The target is a DUF739 domain-containing protein from Bacillota.

Target sequence: MQIAKIKGRMTELGIKQKDVAKAWNCAEPTENQKLNGVRPIDLEEADILAMLLKFSKMEYYLFFDKEIA

Starting antibody Fv, with heavy (HC) and light (LC) chains each numbered sequentially: VH: EVQLVQSGAEVKKPGESLKISCKGSGYNFLLYFAGWVRQMPGKGLEWMGDIVSTSGTTYYSEKFKVQVTISADKSISTAYLQWSSLKASDTAMYYCARVDFYSNNPIDYWGQGTLVTVSS VL: DIVMTQTPLSLSVTPGQPASISCRSSQSLVDSDGRTALHWYLQKPGQSPQLLIYEASNRAEGVPDRFSGSGSGTDFTLKISRVEAEDVGVYYCMQAGGNTSTFGQGTKVEIK

Structure prediction before any mutation:
């Protein structure tokens, strides 16, 4: 995922890492690992993040690498 | 091999409900949007809407957003298109679509089509 | 919704001759990353549509290199360098530059 663009949108919207951890229903240290690319995310977690950060249909590619399949 | 297999042709009367289906196979259903395209007899293609298979978030054409419901069941890799009350003007071929959001949302695979005929 | 306009709506071509189809959008289809949300499809008689070109200029898998796409912003062109009998059908452009998508009206290509 394109972490810098995702975090930029978080800053733009005033959404904190604790808000992401709450939306993912996980602990804040786990959220931090996922958001920094240390721990992988699944498709459901990406969808939750897209909804929380108000990404458009065109921006969905930001959460995935082309080579996932 | 990627396949989108749609439910069979339907003959209905005005006012009846209908739900048609599209089952994806040969790919990870959760890595693509699913969509629907209408083609009225002798007419061009009309985009109806897409669905994010994981969350159920749905994007509709303004023309269709109050006329149909798009849904998905990710546990069986299936997308649906449904009407609560059919009209004669709903007579058309309906294609399901696999949408590749990574390539700026082209429809890279199409179902075989479901012909819906609505007449009294 | 973004309006898509195709020209011509009908094209009659001698086999082996080139064909060119234009597609114009009512607003730019280039996103902030410089990617273009314009795609081309062919619907052969009696068949489902198939993807030919994605992102204005990239051929889909299995598409012969006689098909090429070009353009940027609002003006796009599909070219067939030498039309063959199997190329008969209706060609559609499609924009996907927002939360909704829109097809052009279609261009029917026939052999004369």
């Amino acid at each position: 995922m394109q972490i810098a663009k995702i975090k930029g949108r978080m800053t733009e919207l005033g959404i904190k890492q604790k808000d992401v951890a709450k939306a993912w229903n996980c602990a804040e240290p786990t959220e931090n690992q996922k958001l920094n690319g240390v721990r992988p995310i699944d498709l459901e977690e990406a969808d939750i993040l897209a909804m929380l950060l108000k990404f458009s249909k065109m921006e969905y590619y930001l959460f995935f690498d082309k080579e996932i399949a | 091999e990627v396949q989108l297999v749609q439910s069979g042709a339907e003959v209905k009367k005005p006012g009846e409900s209908l739900k048609i289906s599209c089952k994806g196979s040969g790919y990870n259903f959760l890595l693509y949007f699913a969509g629907w395209v209408r083609q009225m007899p002798g007419k061009g293609l009309e985009w109806m809407g897409d669905i994010v298979s994981t969350s159920g978030t749905t994007y509709y054409s303004e023309k269709f957003k109050v006329q149909v419901t798009i849904s998905a069941d990710k546990s069986i890799s299936t997308a649906y298109l449904q009407w609560s009350s059919l009209k004669a003007s709903d007579t058309a071929m309906y294609y399901c679509a696999r949408v590749d959001f990574y390539s700026n949302n082209p429809i890279d695979y199409w179902g075989q089509g479901t012909l819906v005929t609505v007449s009294s | 919704d973004i309006v898509m306009t195709q020209t011509p709506l009908s094209l009659s071509v001698t086999p082996g001759q080139p064909a060119s189809i234009s597609c114009r959008s009512s607003q730019s289809l280039v996103d902030s990353d410089g990617r273009t949300a314009l795609h081309w499809y062919l619907q052969k008689p009696g068949q489902s549509p198939q993807l030919l070109i994605y992102e204005a200029s990239n051929r889909a898998e299995g598409v012969p290199d006689r098909f090429s796409g070009s353009g940027s912003g609002t003006d796009f062109t599909l070219k067939i360098s030498r039309v063959e009998a199997e190329d008969v059908g209706v060609y559609y452009c499609m924009q996907a530059g927002g939360n909704t998508s829109t097809f052009g009206q279609g261009t029917k290509v026939e052999i004369k």

All structures and outcomes here are a model's predictions, not measurements.

Trial 1, LC D33→E + LC G97→Y, is predicted to boost binding and becomes the current lead. In CDR-L1, the longer glutamate keeps the salt bridge to target K5 but loses a hydrogen bond to target Y61. In CDR-L3, tyrosine rests against target M58, which glycine only grazed, and LC G98 gains a backbone hydrogen bond to it. Covering that methionine plausibly helps, though neither change is tested alone.

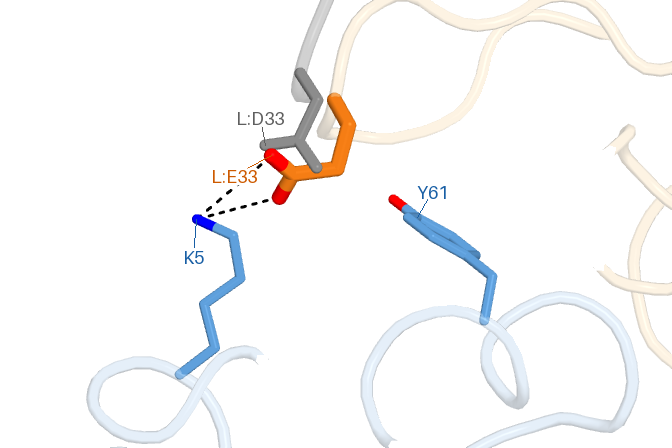
LC D33→E beside target K5 and Y61, with the old side chain gray, the new one orange and target residues blue. Throughout, dashed lines are the polar contacts of just the one model drawn; a bond that most other predictions lack is treated as absent in the text.

Trial 2, HC D100→N, leaves predicted binding about the same and is not kept. The CDR-H3 aspartate has no lasting partner, whereas the neutral amide hydrogen-bonds to target E67. Other contacts form with target K57, E67 and A69, but HC F101 loses its contact with target Y61, which may offset them.

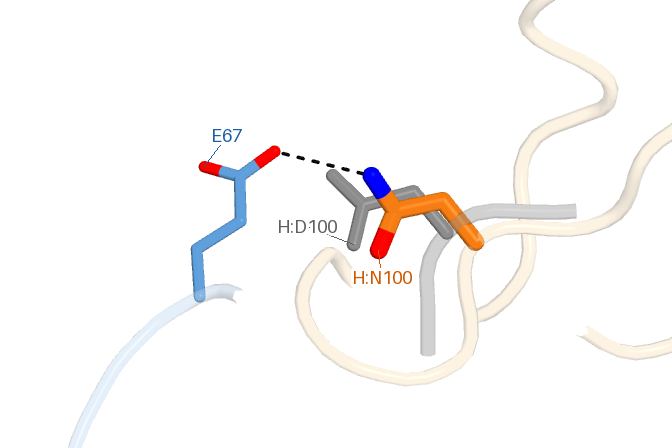
HC D100→N beside target E67.

Trial 3, HC F33→M + HC Y102→W + LC R35→P, is far inferior by the score. In the current lead, HC F33 lies against target K57 and Y60, HC Y102 against target F64 through K66, and LC R35 against target Y61. The model cannot place the variant reliably, so the damage could come from the lost ring, the bulkier ring or proline's constraint on CDR-L1.

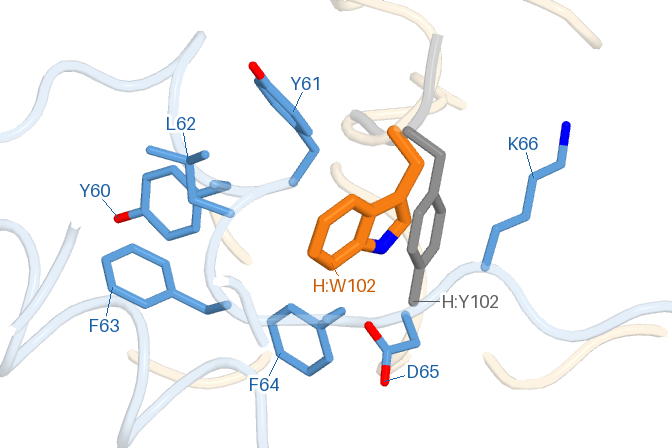
HC Y102→W, overlaid on the earlier design's pose, with target Y60 through K66.

With trial 4, HC N104→L + LC E33→D, the modelled interface improves, and both changes carry forward. In CDR-H3, an asparagine that only brushed target M58 becomes a leucine against target Y61, a suitable nonpolar partner for the ring. The restored aspartate keeps the salt bridge to target K5 and hydrogen-bonds to target Q2 and Y61. LC D31 also bonds to that tyrosine, while HC F101 loses touch with it. A better fit around target Y61 may explain the pair's gain.

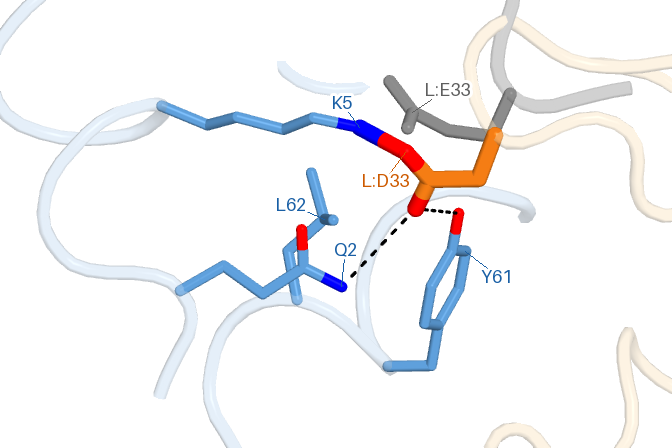
LC E33→D among target Q2, K5, Y61 and L62.

Trial 5, HC Y32→W + HC F33→N, is much less likely to bind, by the model. Of these CDR-H1 neighbours, Y32 hardly reaches target L43, while F33 sits against target L43, K57 and Y60. No dependable pose emerges. Replacing that well-seated ring with a small polar group is the likelier cause, but the tryptophan may contribute.

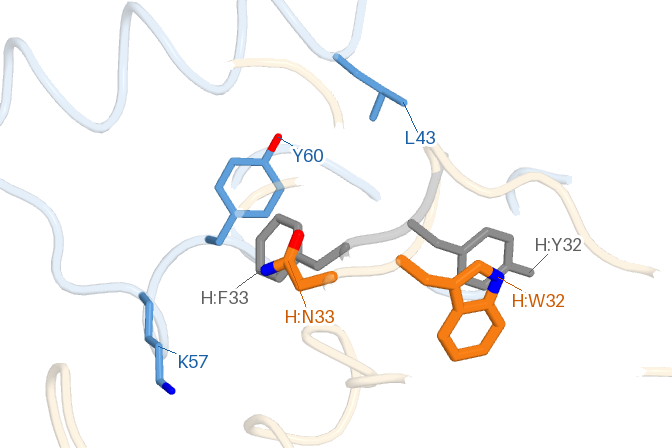
HC Y32→W + HC F33→N with target L43, K57 and Y60.

Trial 6, HC S55→D + HC Y59→N + LC A96→K, is predicted to diminish binding sharply. In the current lead's CDR-H2, S55 hydrogen-bonds to target D47, and Y59 contacts target K57 and bonds to target Y60. LC A96 just skims target M58. The variant's placement is uncertain, but each change carries a risk: an acid facing an acid, a missing aromatic surface, and a long charged chain near a methionine.

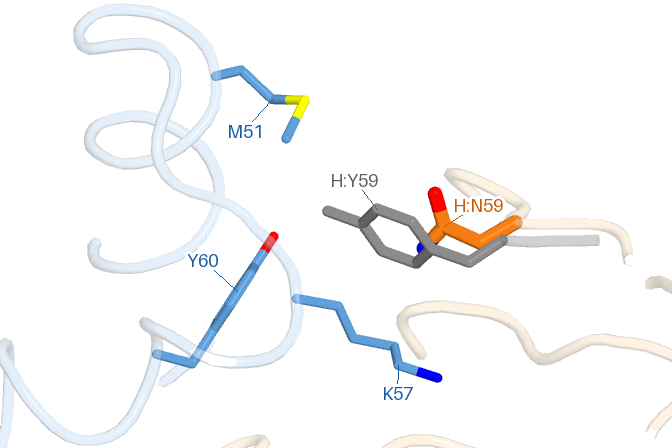
HC Y59→N, overlaid on the earlier design's pose, with target M51, K57 and Y60.

In trial 7, HC T57→V + HC Y102→G, the modelled interface deteriorates greatly. Valine lacks the hydroxyl that bonded to target D47 and only grazes target M51. Glycine gives up nearly all the tyrosine's contact with target Y61 and F64 through K66, and may loosen CDR-H3. HC T54 and S55 make new bonds to target D47, but HC F33 and V52 lose contact with target L43. The cost cannot be divided between the two changes.

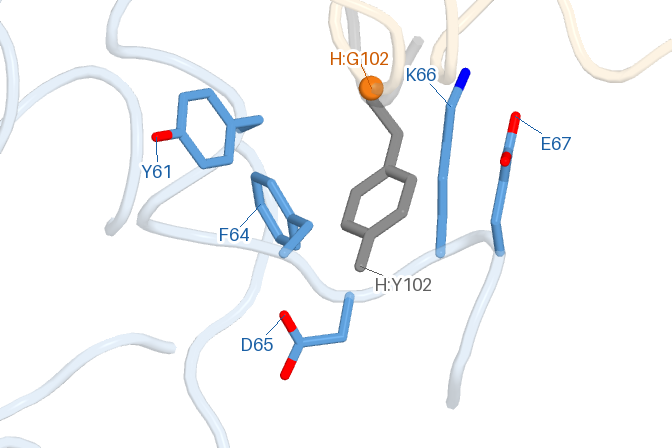
HC Y102→G with target Y61 and F64 through E67.

Trial 8, HC Y102→R + LC Y97→W, is about level by the score, so the current lead stays. Tryptophan covers target M58 as tyrosine did. Arginine makes only glancing contact with target Y61, F64 and D65 and loses the bond to the target K66 backbone. The contacts do not explain why this is tolerated, but it suggests that HC 102 need not be aromatic.

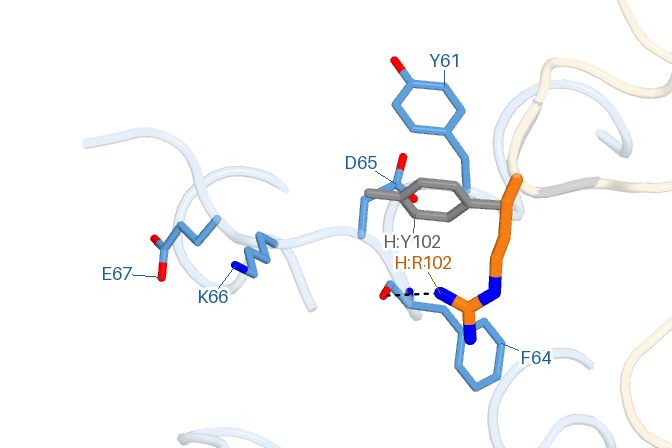
HC Y102→R with target Y61 and F64 through E67.

Trial 9, HC D50→P + HC S55→T, makes binding far less likely, by the model. Proline removes the acid that forms a salt bridge with target K57 and may distort the start of CDR-H2. Threonine retains a hydroxyl like the one that bonds to target D47, so it looks the milder change, though without a trustworthy pose this remains an inference.

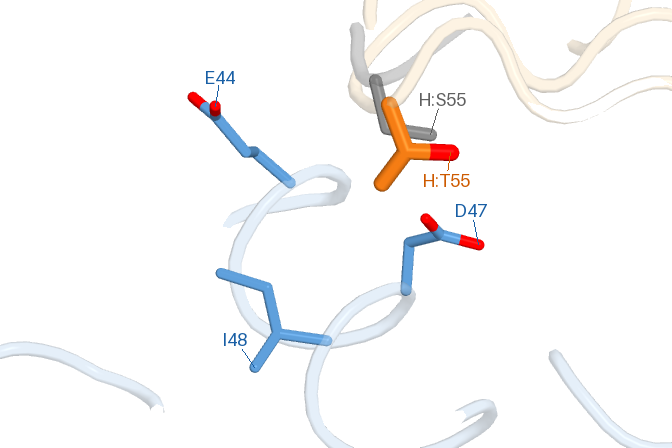
HC S55→T, overlaid on the earlier design's pose, with target E44, D47 and I48.

Trial 10, HC L30→F + LC D33→W + LC N99→Q, brings a large drop in predicted binding. HC L30 is marginal, close to target L43. LC D33, however, engages target Q2, K5 and Y61, and LC N99 meets target S56 and the K57 backbone. The model settles on no clear arrangement. Tryptophan cannot replace a salt bridge, and glutamine's extra length may spoil the backbone bond.

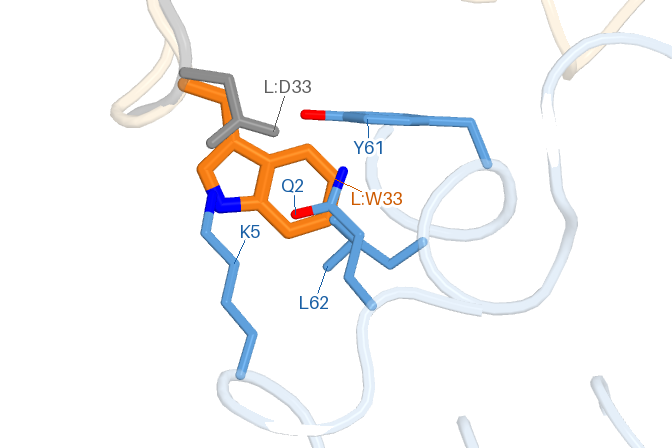
LC D33→W, overlaid on the earlier design's pose, with target Q2, K5, Y61 and L62.

Trial 11, HC L30→T + HC T54→L + LC D33→S, is inferior by the score. HC 30 stays peripheral. Leucine at HC 54 still meets target L43 and E44 but loses the bond to the E44 backbone, and the salt bridge from framework HC K74 to that glutamate also goes. Serine hydrogen-bonds to target K5 and Y61, without the charge pairing or the bond to target Q2. Weaker electrostatics at both sites may account for the decline.

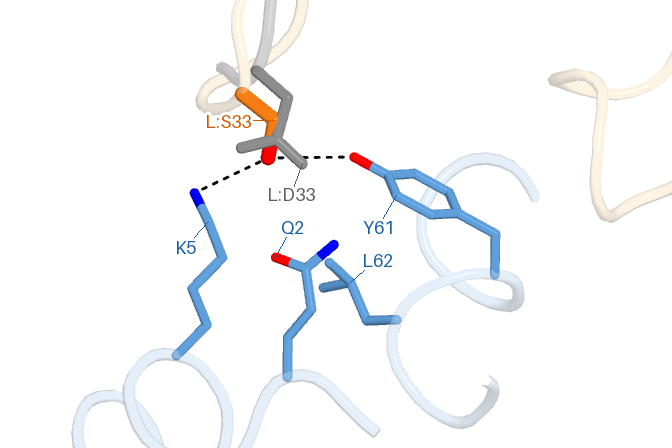
LC D33→S among target Q2, K5, Y61 and L62.

Under trial 12, HC F33→P + HC Y59→W, the modelled interface deteriorates severely. Tryptophan still lies against target K57 and Y60, though without tyrosine's hydrogen bond. Proline keeps none of the phenylalanine's contacts, and other HC contacts with target L43 and E44 fall away. Loss of HC F33 is again the main suspect, although it is not isolated.

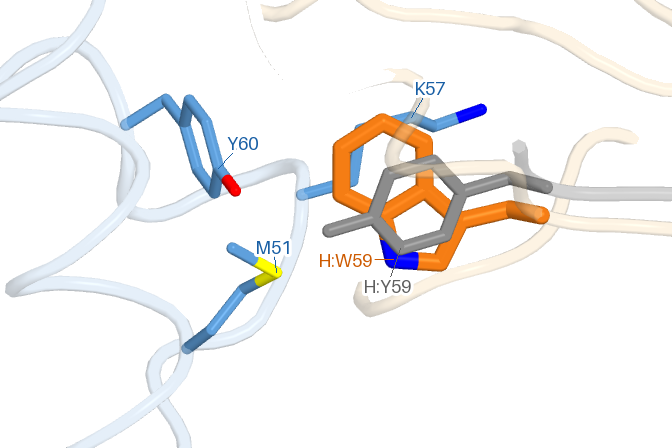
HC Y59→W with target M51, K57 and Y60.

Trial 13, HC S55→R, is predicted to boost binding and becomes the current lead. Serine reached only target D47. Arginine forms a salt bridge with it and also stretches along target E44 and I48, while HC Y59 settles against target Y60. The gain belongs to this single change and comes despite the loss of the HC K74 bridge to target E44. A long, positive side chain appears to suit this acidic stretch of helix.

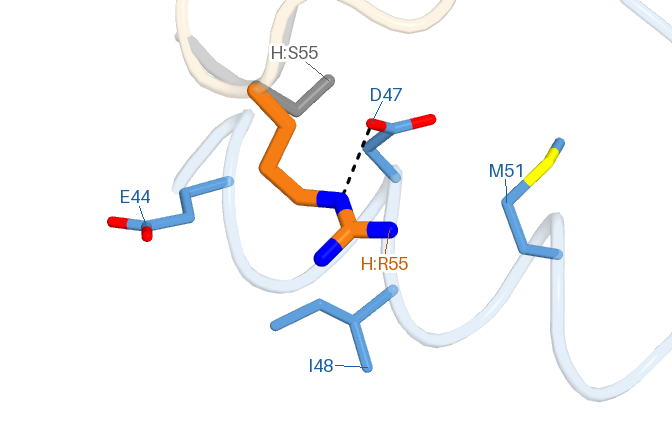
HC S55→R with target E44, D47, I48 and M51.

Trial 14 repeats HC D100→N, and binding is about as likely as before, by the model. Asparagine again supplies a hydrogen bond to target E67 that aspartate lacks, while HC F101 loses contact with target I68, perhaps an even trade. The current lead is unchanged.

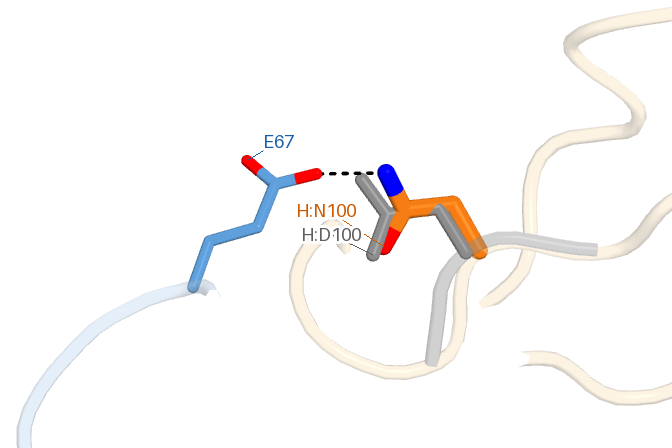
HC D100→N next to target E67.

Trial 15, HC L31→S + HC T54→A + HC D100→N, is superior by the score, and all three changes are kept. Serine preserves the contact with target I68, and alanine those with target L43 and E44, minus the backbone bond. HC N100 and Y32 both hydrogen-bond to target E67, and HC K74 regains its bridge to target E44. Meanwhile, HC F101 loses target I68 and HC Y102 loses target Y61. Since HC D100→N alone is neutral, the gain probably needs one or both smaller side chains, possibly acting together with it.

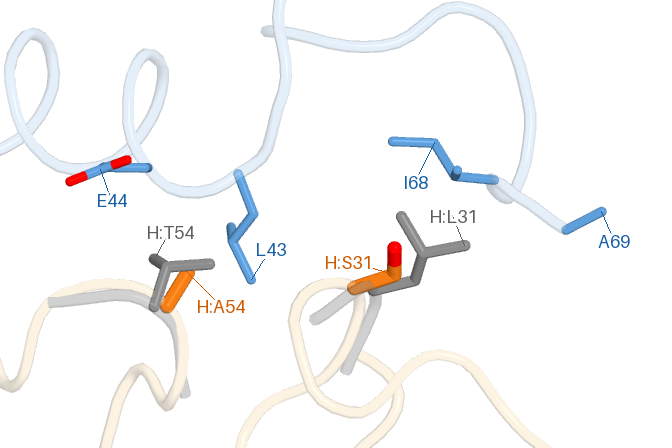
HC L31→S + HC T54→A with target L43, E44, I68 and A69.

The trial 15 design is the best overall, far superior to the start by the score and with a confidently predicted interface. It carries HC L31→S + HC T54→A + HC S55→R + HC D100→N + HC N104→L + LC G97→Y.

Final sequence: VH: EVQLVQSGAEVKKPGESLKISCKGSGYNFLSYFAGWVRQMPGKGLEWMGDIVSARGTTYYSEKFKVQVTISADKSISTAYLQWSSLKASDTAMYYCARVNFYSLNPIDYWGQGTLVTVSS VL: DIVMTQTPLSLSVTPGQPASISCRSSQSLVDSDGRTALHWYLQKPGQSPQLLIYEASNRAEGVPDRFSGSGSGTDFTLKISRVEAEDVGVYYCMQAYGNTSTFGQGTKVEIK

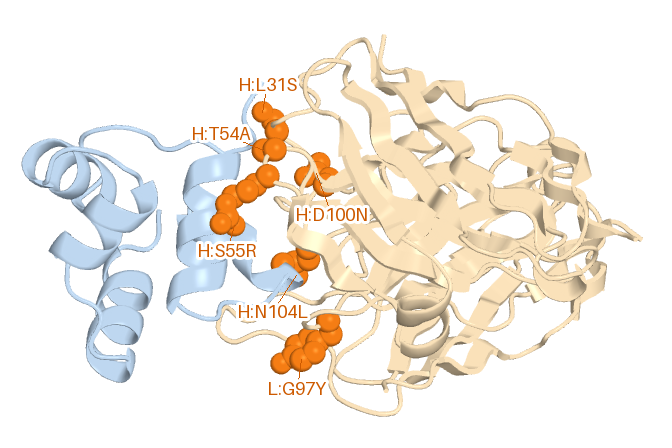
The whole final complex, with the target pale blue, the binder pale orange and side chains that differ from the start as orange spheres.

The predictions favor a binder that covers the target's nonpolar surface and matches the charges around it. For coverage, that means phenylalanines at HC 33 and 101 against target L43 and Y60, leucine at HC 104 against target Y61, and an aromatic at LC 97 over target M58. For charge, it means HC D50 for target K57, an acid at LC 33 for target K5, and arginine at HC 55 for target D47, the only gain shown by a lone change. Hydroxyls at HC 57 and 59 bond to target D47 and Y60, small residues fit at HC 31 and 54, and HC 102 appears to accept tyrosine or arginine.

The predictions disfavor variants that remove the HC F33 ring or either lysine-binding acid, put proline at contact positions, set an acid opposite target D47, or strip HC 102 to glycine. These warnings all come from combined changes, so individual blame is uncertain. An added hydrogen bond, such as the one to target E67, is not by itself enough to raise predicted binding.